# Designing a minibinder against ribosomal protein bS6

The target is the small ribosomal subunit protein bS6 from an unclassified Candidatus Omnitrophota bacterium.

Target sequence: MENYEGLFIIKPDIKEEDAKGVLKVITEALVKNGGAVKKEDIWGKRQLAYPVKKFKEGFYYKLEFTASTSSIAKLEETYRLNADILRTMITRR

Starting binder, 91 residues: GEEEALKEVVNTVKENIENLDEFKENPTEFVFTLMNIALQMIEELEEQIEEGEEEESEEELKQKIKDLKKVEKSLQAILQDDPKEVLKFLQ

This is the structural model for those sequences.
């Protein structure tokens, strides 16, 4: 198990309550793959310096977590397939 | 090369973000912002290659992608070591 830090950019045009559902999907996928949440930081909407799929803003969610190195590729693929998650950036700490 | 690609990524943030001073209080956000820009540039270049509507040769586009991937890896290293070092790019 290693320490990771992830930033997720979520579509800005979904309702606030639905955004919380996306955050739950992110953490449930992590736990399902054997990881654990250490810290959550909700940064909120940020202007994107470079539009992602025509969105000029994104909802930023930062997560510190533990996971096996072997599960990271599976997590990234799972998040990439989620239409509400515009970007996933996971970095080992 | 990588240094030129990094300057392009940094300049993109400087040109498009109105409140750069907020990054001084959150260096980690600045690193992730630069990483996001590098990844977006890679994706657009890859789309140009796939669609065949590139203004530059495929070989030039592939070299730019390689340099941007090095930038993304260098930014990961900054994040792992000391995110505050990224602030040097704000001057």
């Amino acid at each position: 198990m290693e320490n990771y830090e992830g930033l997720f950019i979520i579509k800005p045009d979904i309702k606030e309550e639905d955004a919380k559902g996306v955050l739950k999907v992110i953490t449930e996928a992590l736990v399902k793959n054997g990881g654990a949440v250490k810290k959550e930081d909700i940064w909120g909407k940020r202007q994107l310096a470079y539009p992602v799929k025509k969105f000029k803003e994104g909802f930023y969610y930062k997560l510190e977590f533990t996971a096996s190195t072997s599960s990271i590729a599976k997590l990234e693929e799972t998040y990439r397939l989620n239409a509400d998650i515009l970007r996933t950036m996971i970095t080992r700490r | 090369g990588e240094e030129e690609a990094l300057k392009e990524v940094v300049n993109t943030v400087k040109e498009n973000i109105e409140n750069l001073d907020e990054f001084k209080e959150n260096p980690t956000e600045f690193v992730f912002t630069l990483m996001n820009i590098a990844l977006q540039m890679i994706e657009e270049l890859e789309e140009q290659i796939e669609e065949g509507e590139e203004e530059e040769s495929e070989e030039e586009l592939k070299q730019k992608i390689k340099d941007l991937k090095k930038v993304e890896k260098s930014l990961q290293a900054i994040l792992q070591d000391d995110p505050k070092e990224v602030l040097k790019f704000l001057q």

The target's site combines strand residues, including E5, L7, W43, R46, R87, M89 and T91, with a loop carrying A49 and Y50. Every structure and binding outcome here comes from computation, not measurement. Each round modifies the current lead, the best design so far.

## Round 1

Problem: Imagine the starting binder with F to Y at position 32, in helix 3. How would its affinity compare?

Solution: Predicted affinity is much higher, and this variant becomes the current lead. The ring still lies against target E5, L7 and M89, but now also meets W43 and hydrogen-bonds to E5. Tyrosine's hydroxyl plausibly suits this acidic edge of a hydrophobic patch.

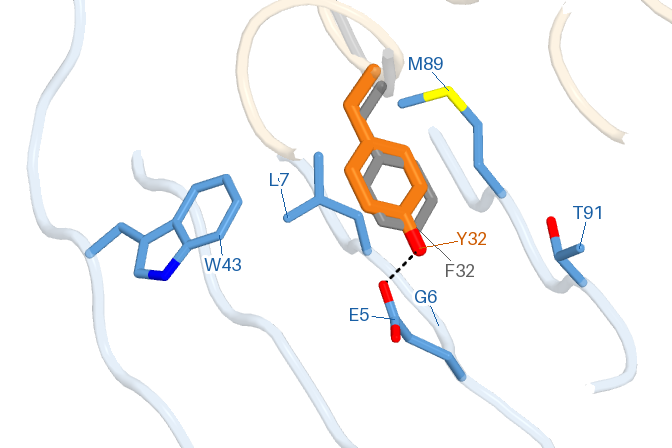
F to Y at position 32, old side chain gray and new orange, with target E5, L7, W43 and M89 in blue. Dashes in these pictures mark polar contacts in a single prediction; the text follows the consensus of the predictions, so the two can differ.

## Round 2

Problem: Should Q to G at position 40, in helix 3, make binding worse?

Solution: No, predicted binding improves, so glycine stays. Glutamine rests against target Y50 and V52, whereas glycine only grazes Y50 and R87. Binder M41 and Q80 gain contacts with target Y50 and R92, respectively, so removing bulk may let the binder settle better.

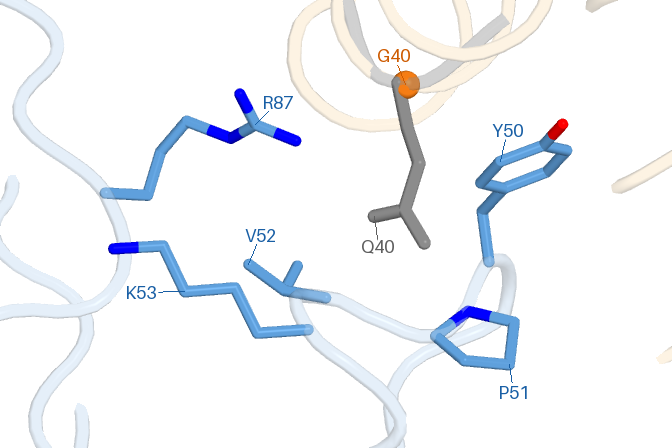
Q to G at position 40, with target Y50, V52 and R87.

## Round 3

Problem: Is complex formation favored or disfavored by L to V at position 79, in helix 4?

Solution: It is disfavored in the model, and leucine remains. Both residues touch target T91, but the backbone hydrogen bond to target R93 disappears. The shorter, beta-branched valine may seat this helix differently.

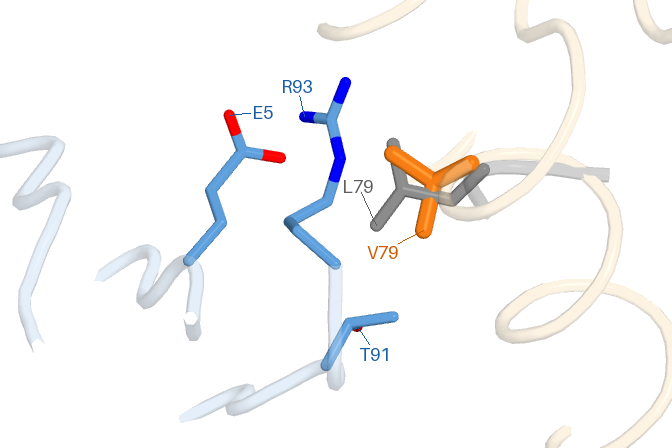
L to V at position 79, with target T91 and R93.

## Round 4

Problem: Does M to L at position 41, in helix 3, weaken binding?

Solution: No, predicted binding looks unaffected, and methionine stays. Either hydrophobic side chain leans on target Y50, apparently about equally well.

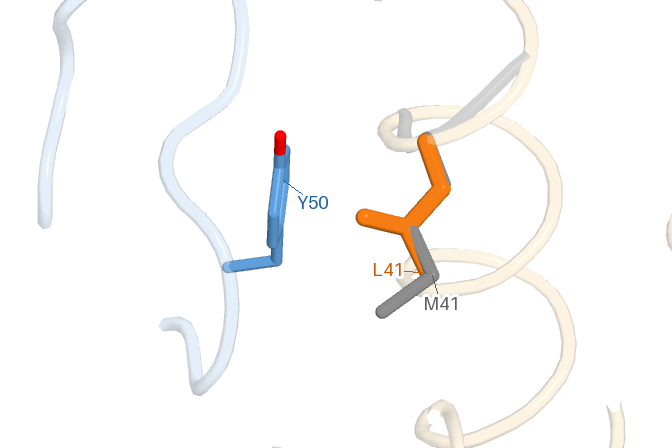
M to L at position 41, with target Y50.

## Round 5

Problem: Can E to Y at position 29, in helix 3, be regarded as beneficial?

Solution: Yes, it is predicted to help and is carried forward. Glutamate touches target W43 and forms a salt bridge with R46; tyrosine nestles against target W43, R46 and Y60. Binder E22 takes over the salt bridge, so the design seems to gain aromatic packing while keeping a charge pair.

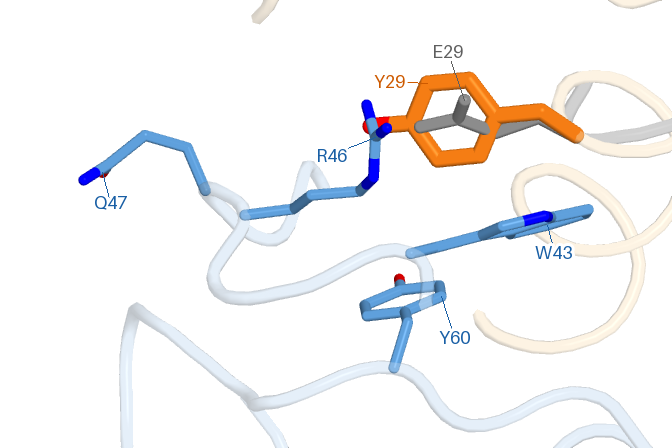
E to Y at position 29, with target W43, R46 and Y60.

## Round 6

Problem: Suppose the current lead receives N to L at position 36, in helix 3. How would affinity compare?

Solution: Computed affinity is lower, so asparagine stays. Leucine reaches target I9, Y60, R87 and M89 but cannot make asparagine's hydrogen bond to R87. That polar pairing probably matters more than broader packing.

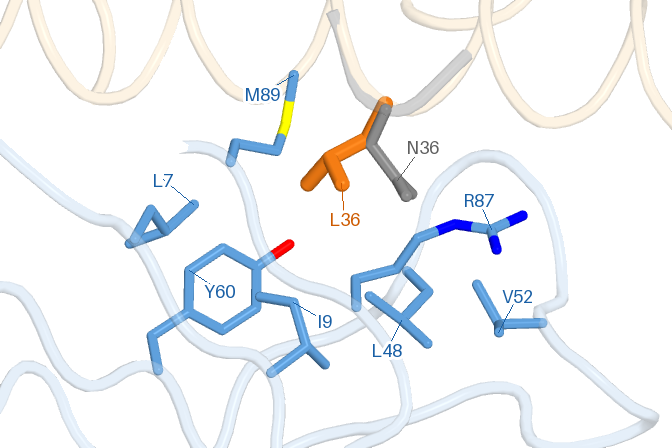
N to L at position 36, with target I9, Y60, R87 and M89.

## Round 7

Problem: Should a variant with N to W at position 16 (helix 1) and I to M at position 37 (helix 3) bind worse?

Solution: Yes, it is predicted to bind far worse, and neither is kept. Asparagine sits against target A49, while tryptophan merely brushes Q47 and A49. Methionine retains isoleucine's contacts with target A49 and Y50. Losses elsewhere, at target W43, M89 and R92, suggest a shifted binder, but neither substitution can be blamed alone.

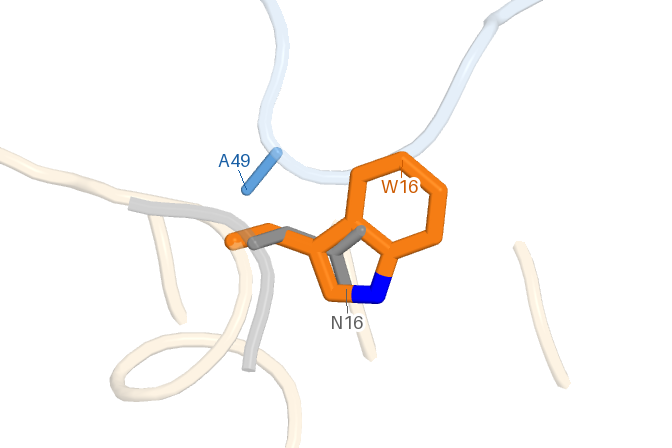
N to W at position 16, with target A49.

## Round 8

Problem: Is complex formation favored by I to M at position 37 together with Q to Y at position 80, in helix 4?

Solution: The prediction disfavors it, and both are dropped. Tyrosine lies against target R92 and R93, giving up glutamine's T91 contact and hydrogen bond to the R92 backbone. Position 37 keeps its partners, binder V13 gains target A49, and binder M41 loses target Y50. The substitutions' separate effects are unresolved.

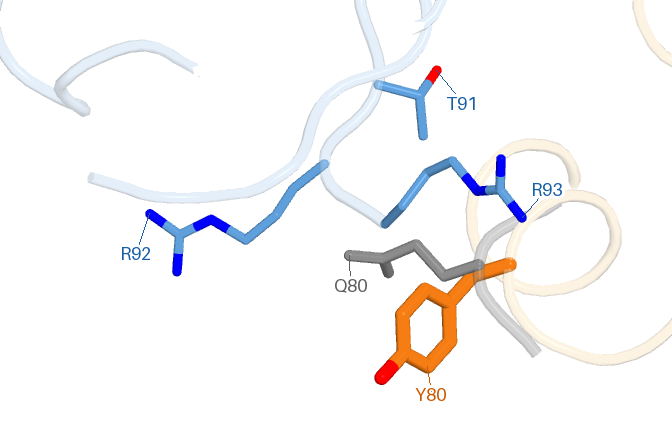
Q to Y at position 80, with target T91, R92 and R93.

## Round 9

Problem: Does N to Y at position 36, combined with Q to K at position 76 in helix 4, weaken binding?

Solution: Yes, modelled binding weakens, so the current lead stands. Tyrosine spreads across the target loop and hydrogen-bonds to the A49 backbone, while lysine keeps glutamine's contact with target T91. As with leucine at 36, the hydrogen bond to target R87 is lost, a plausible cause, though lysine may contribute.

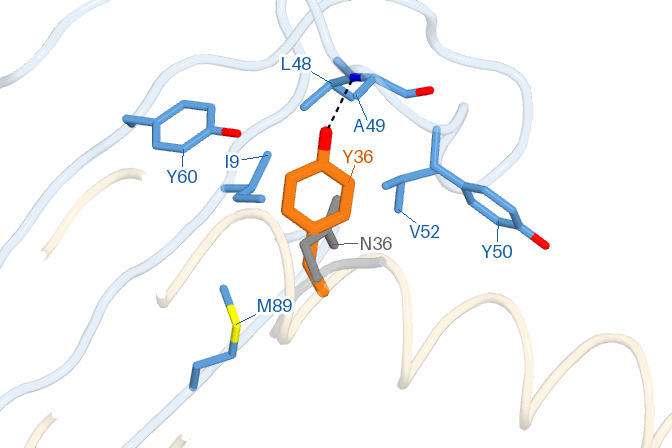
N to Y at position 36, with target I9, L48, A49, Y50 and V52.

## Round 10

Problem: Is Y to R at position 32 beneficial for engaging the target?

Solution: No, it is predicted to be highly detrimental, and tyrosine stays. Arginine forms a salt bridge with target E5 and hydrogen-bonds to the target backbone, but abandons W43. Binder T28 and M35 also lose their packing. The new polar contacts apparently cannot replace the ring.

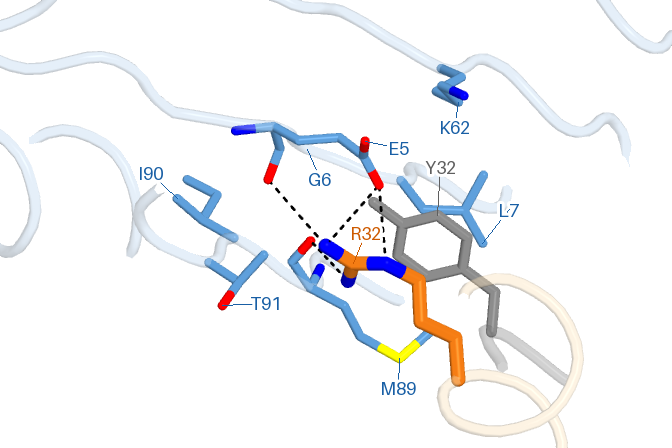
Y to R at position 32, with target E5, L7 and M89.

## Round 11

Problem: Imagine Y to F at position 32 alongside M to A at position 35, both in helix 3. How would affinity compare?

Solution: Expected affinity is far lower, and neither is retained. Phenylalanine leaves target E5 and W43 for a patch around I9 and Y60. Alanine hardly reaches methionine's partner, target M89, which binder N36 and L39 also lose. Together, the substitutions may unseat the helix.

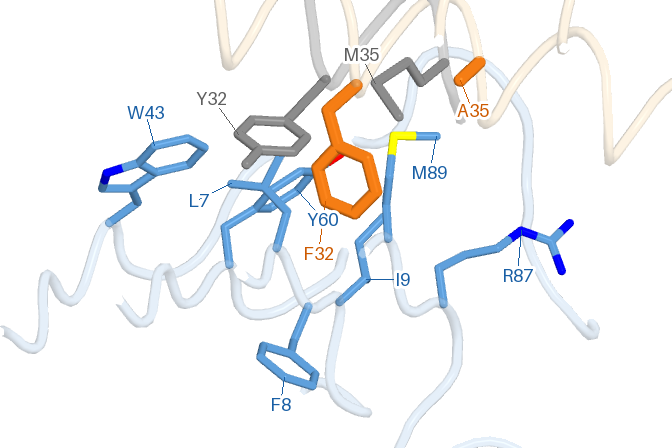
Y to F at position 32 and M to A at position 35, with target L7, I9, Y60 and M89.

## Round 12

Problem: Should Y to F at position 32 alone make binding worse?

Solution: Yes, predicted binding is worse, so tyrosine remains. Phenylalanine still touches target E5, L7 and M89 but loses the E5 hydrogen bond and W43 contact, supporting a role for the hydroxyl. The drop is smaller than in round 11, suggesting that alanine at 35 adds harm there.

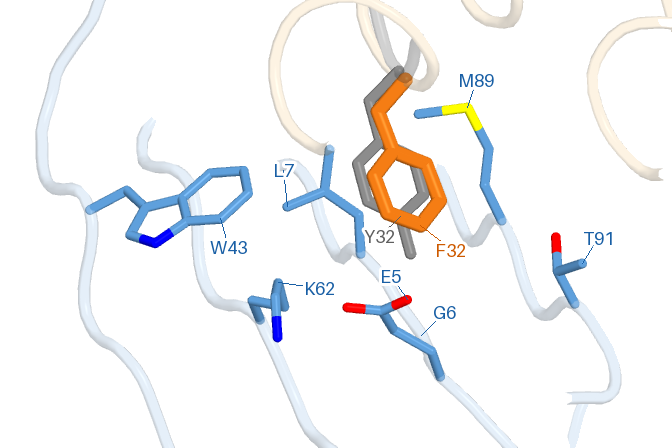
Y to F at position 32, with target E5, L7, W43 and M89.

## Round 13

Problem: Is complex formation favored or disfavored by E to R at position 22, in helix 2?

Solution: Neither; predicted binding is about the same, and glutamate stays. The salt bridge with target R46 gives way to packing that brings two positive charges together. Perhaps solvent screens them, but the contacts do not explain this tolerance.

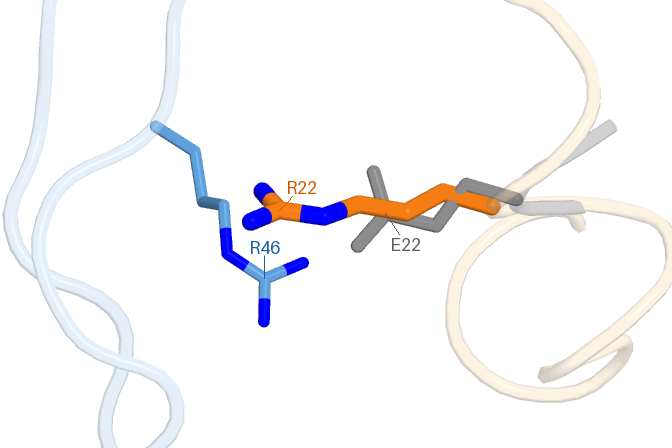
E to R at position 22, with target R46.

## Round 14

Problem: Does I to V at position 37, together with Q to R at position 80, weaken binding?

Solution: No, it strengthens predicted binding, and both join the current lead. Valine keeps target A49 and Y50, and binder V13 now reaches A49. Arginine trades glutamine's contacts with target T91 and R92, including the backbone hydrogen bond, for packing against R93. Valine may fit the loop better, but either substitution could be responsible.

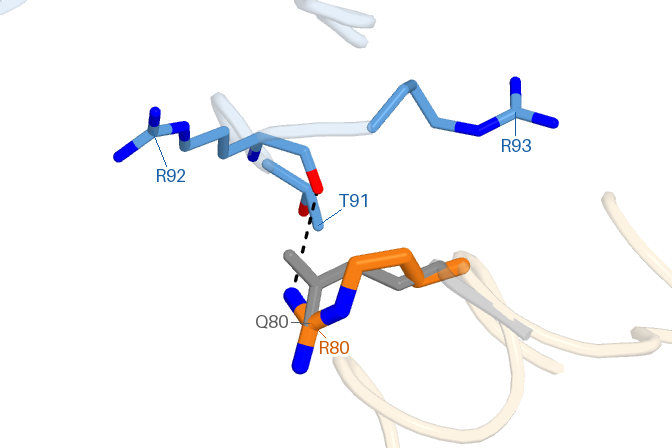
Q to R at position 80, with target T91, R92 and R93.

## Round 15

Problem: Can V to M at position 37 be considered beneficial?

Solution: No, it is computed to be detrimental, so valine stays. Methionine still meets target A49 and Y50, but binder N36 loses a hydrogen bond to the Y50 backbone and binder M41 loses its Y50 contact. The longer side chain may hold the loop away.

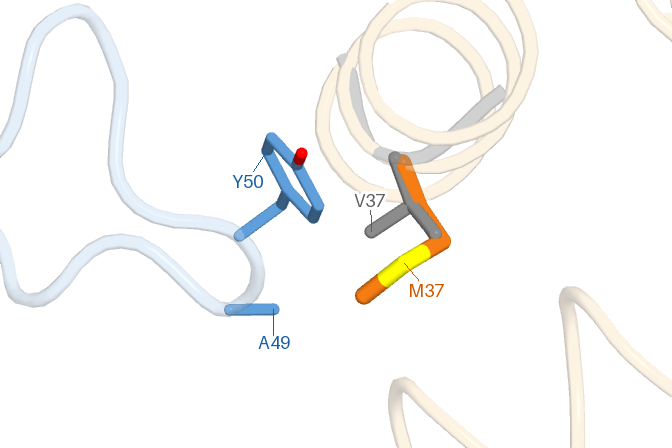
V to M at position 37, with target A49 and Y50.

## Round 16

Problem: Picture the current lead with T to V at position 28, in helix 3. How would affinity compare?

Solution: Predicted affinity is roughly unchanged, and threonine remains. These similarly shaped residues both touch target W43, so the hydroxyl seems dispensable.

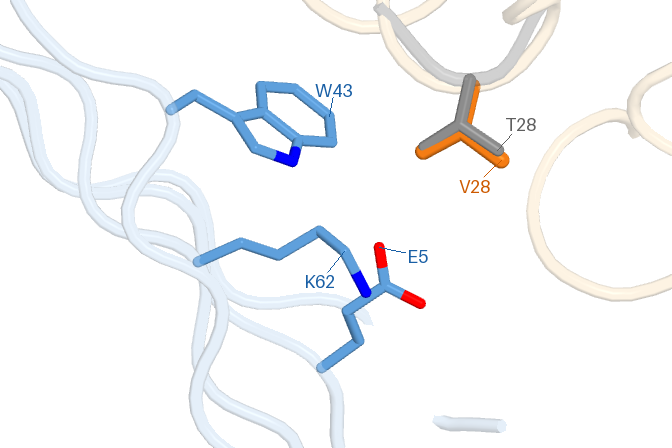
T to V at position 28, with target E5, W43 and K62.

## Round 17

Problem: Should E to W at position 43, in the binder's helix 3, make binding worse?

Solution: Yes, modelled binding is worse, and glutamate is kept. Its salt bridge with target R87 disappears, the likely cost, and tryptophan finds no consistent partner.

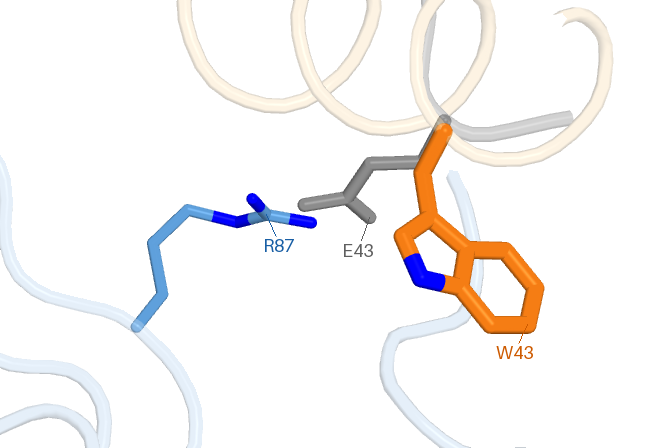
E to W at binder position 43, with target R87.

## What the target wants

The best design comes from round 14 and is predicted to bind far better than the start. It carries Y29, Y32, V37, G40 and R80.

Final sequence: GEEEALKEVVNTVKENIENLDEFKENPTYFVYTLMNVALGMIEELEEQIEEGEEEESEEELKQKIKDLKKVEKSLQAILRDDPKEVLKFLQ

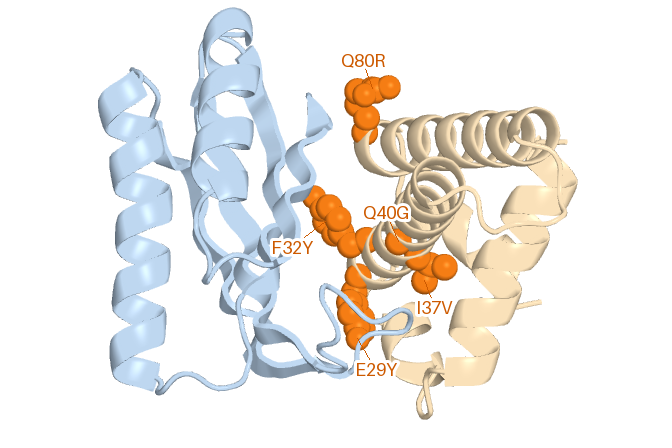
The final complex, target pale blue and binder pale orange, with side chains that differ from the start as orange spheres.

The predictions favor an interface carried by binder helix 3. Against the target's strands, they favor tyrosine at 32 for packing and a hydrogen bond to E5, tyrosine at 29 beside W43, R46 and Y60, and probably methionine at 35 against M89. Target R87 is best served by polar partners, binder N36 and E43. Near the target's Y50 loop, small residues fare well: glycine at 40 and valine at 37, the latter introduced together with arginine at 80. In helix 4, leucine is preferred to valine at 79.

The substitutions tried at binder positions 22, 28 and 41 matter little. The predictions discourage arginine or phenylalanine at 32, bulky replacements at 36 or 43, methionine at 37 and, tested only in a pair, tryptophan at 16.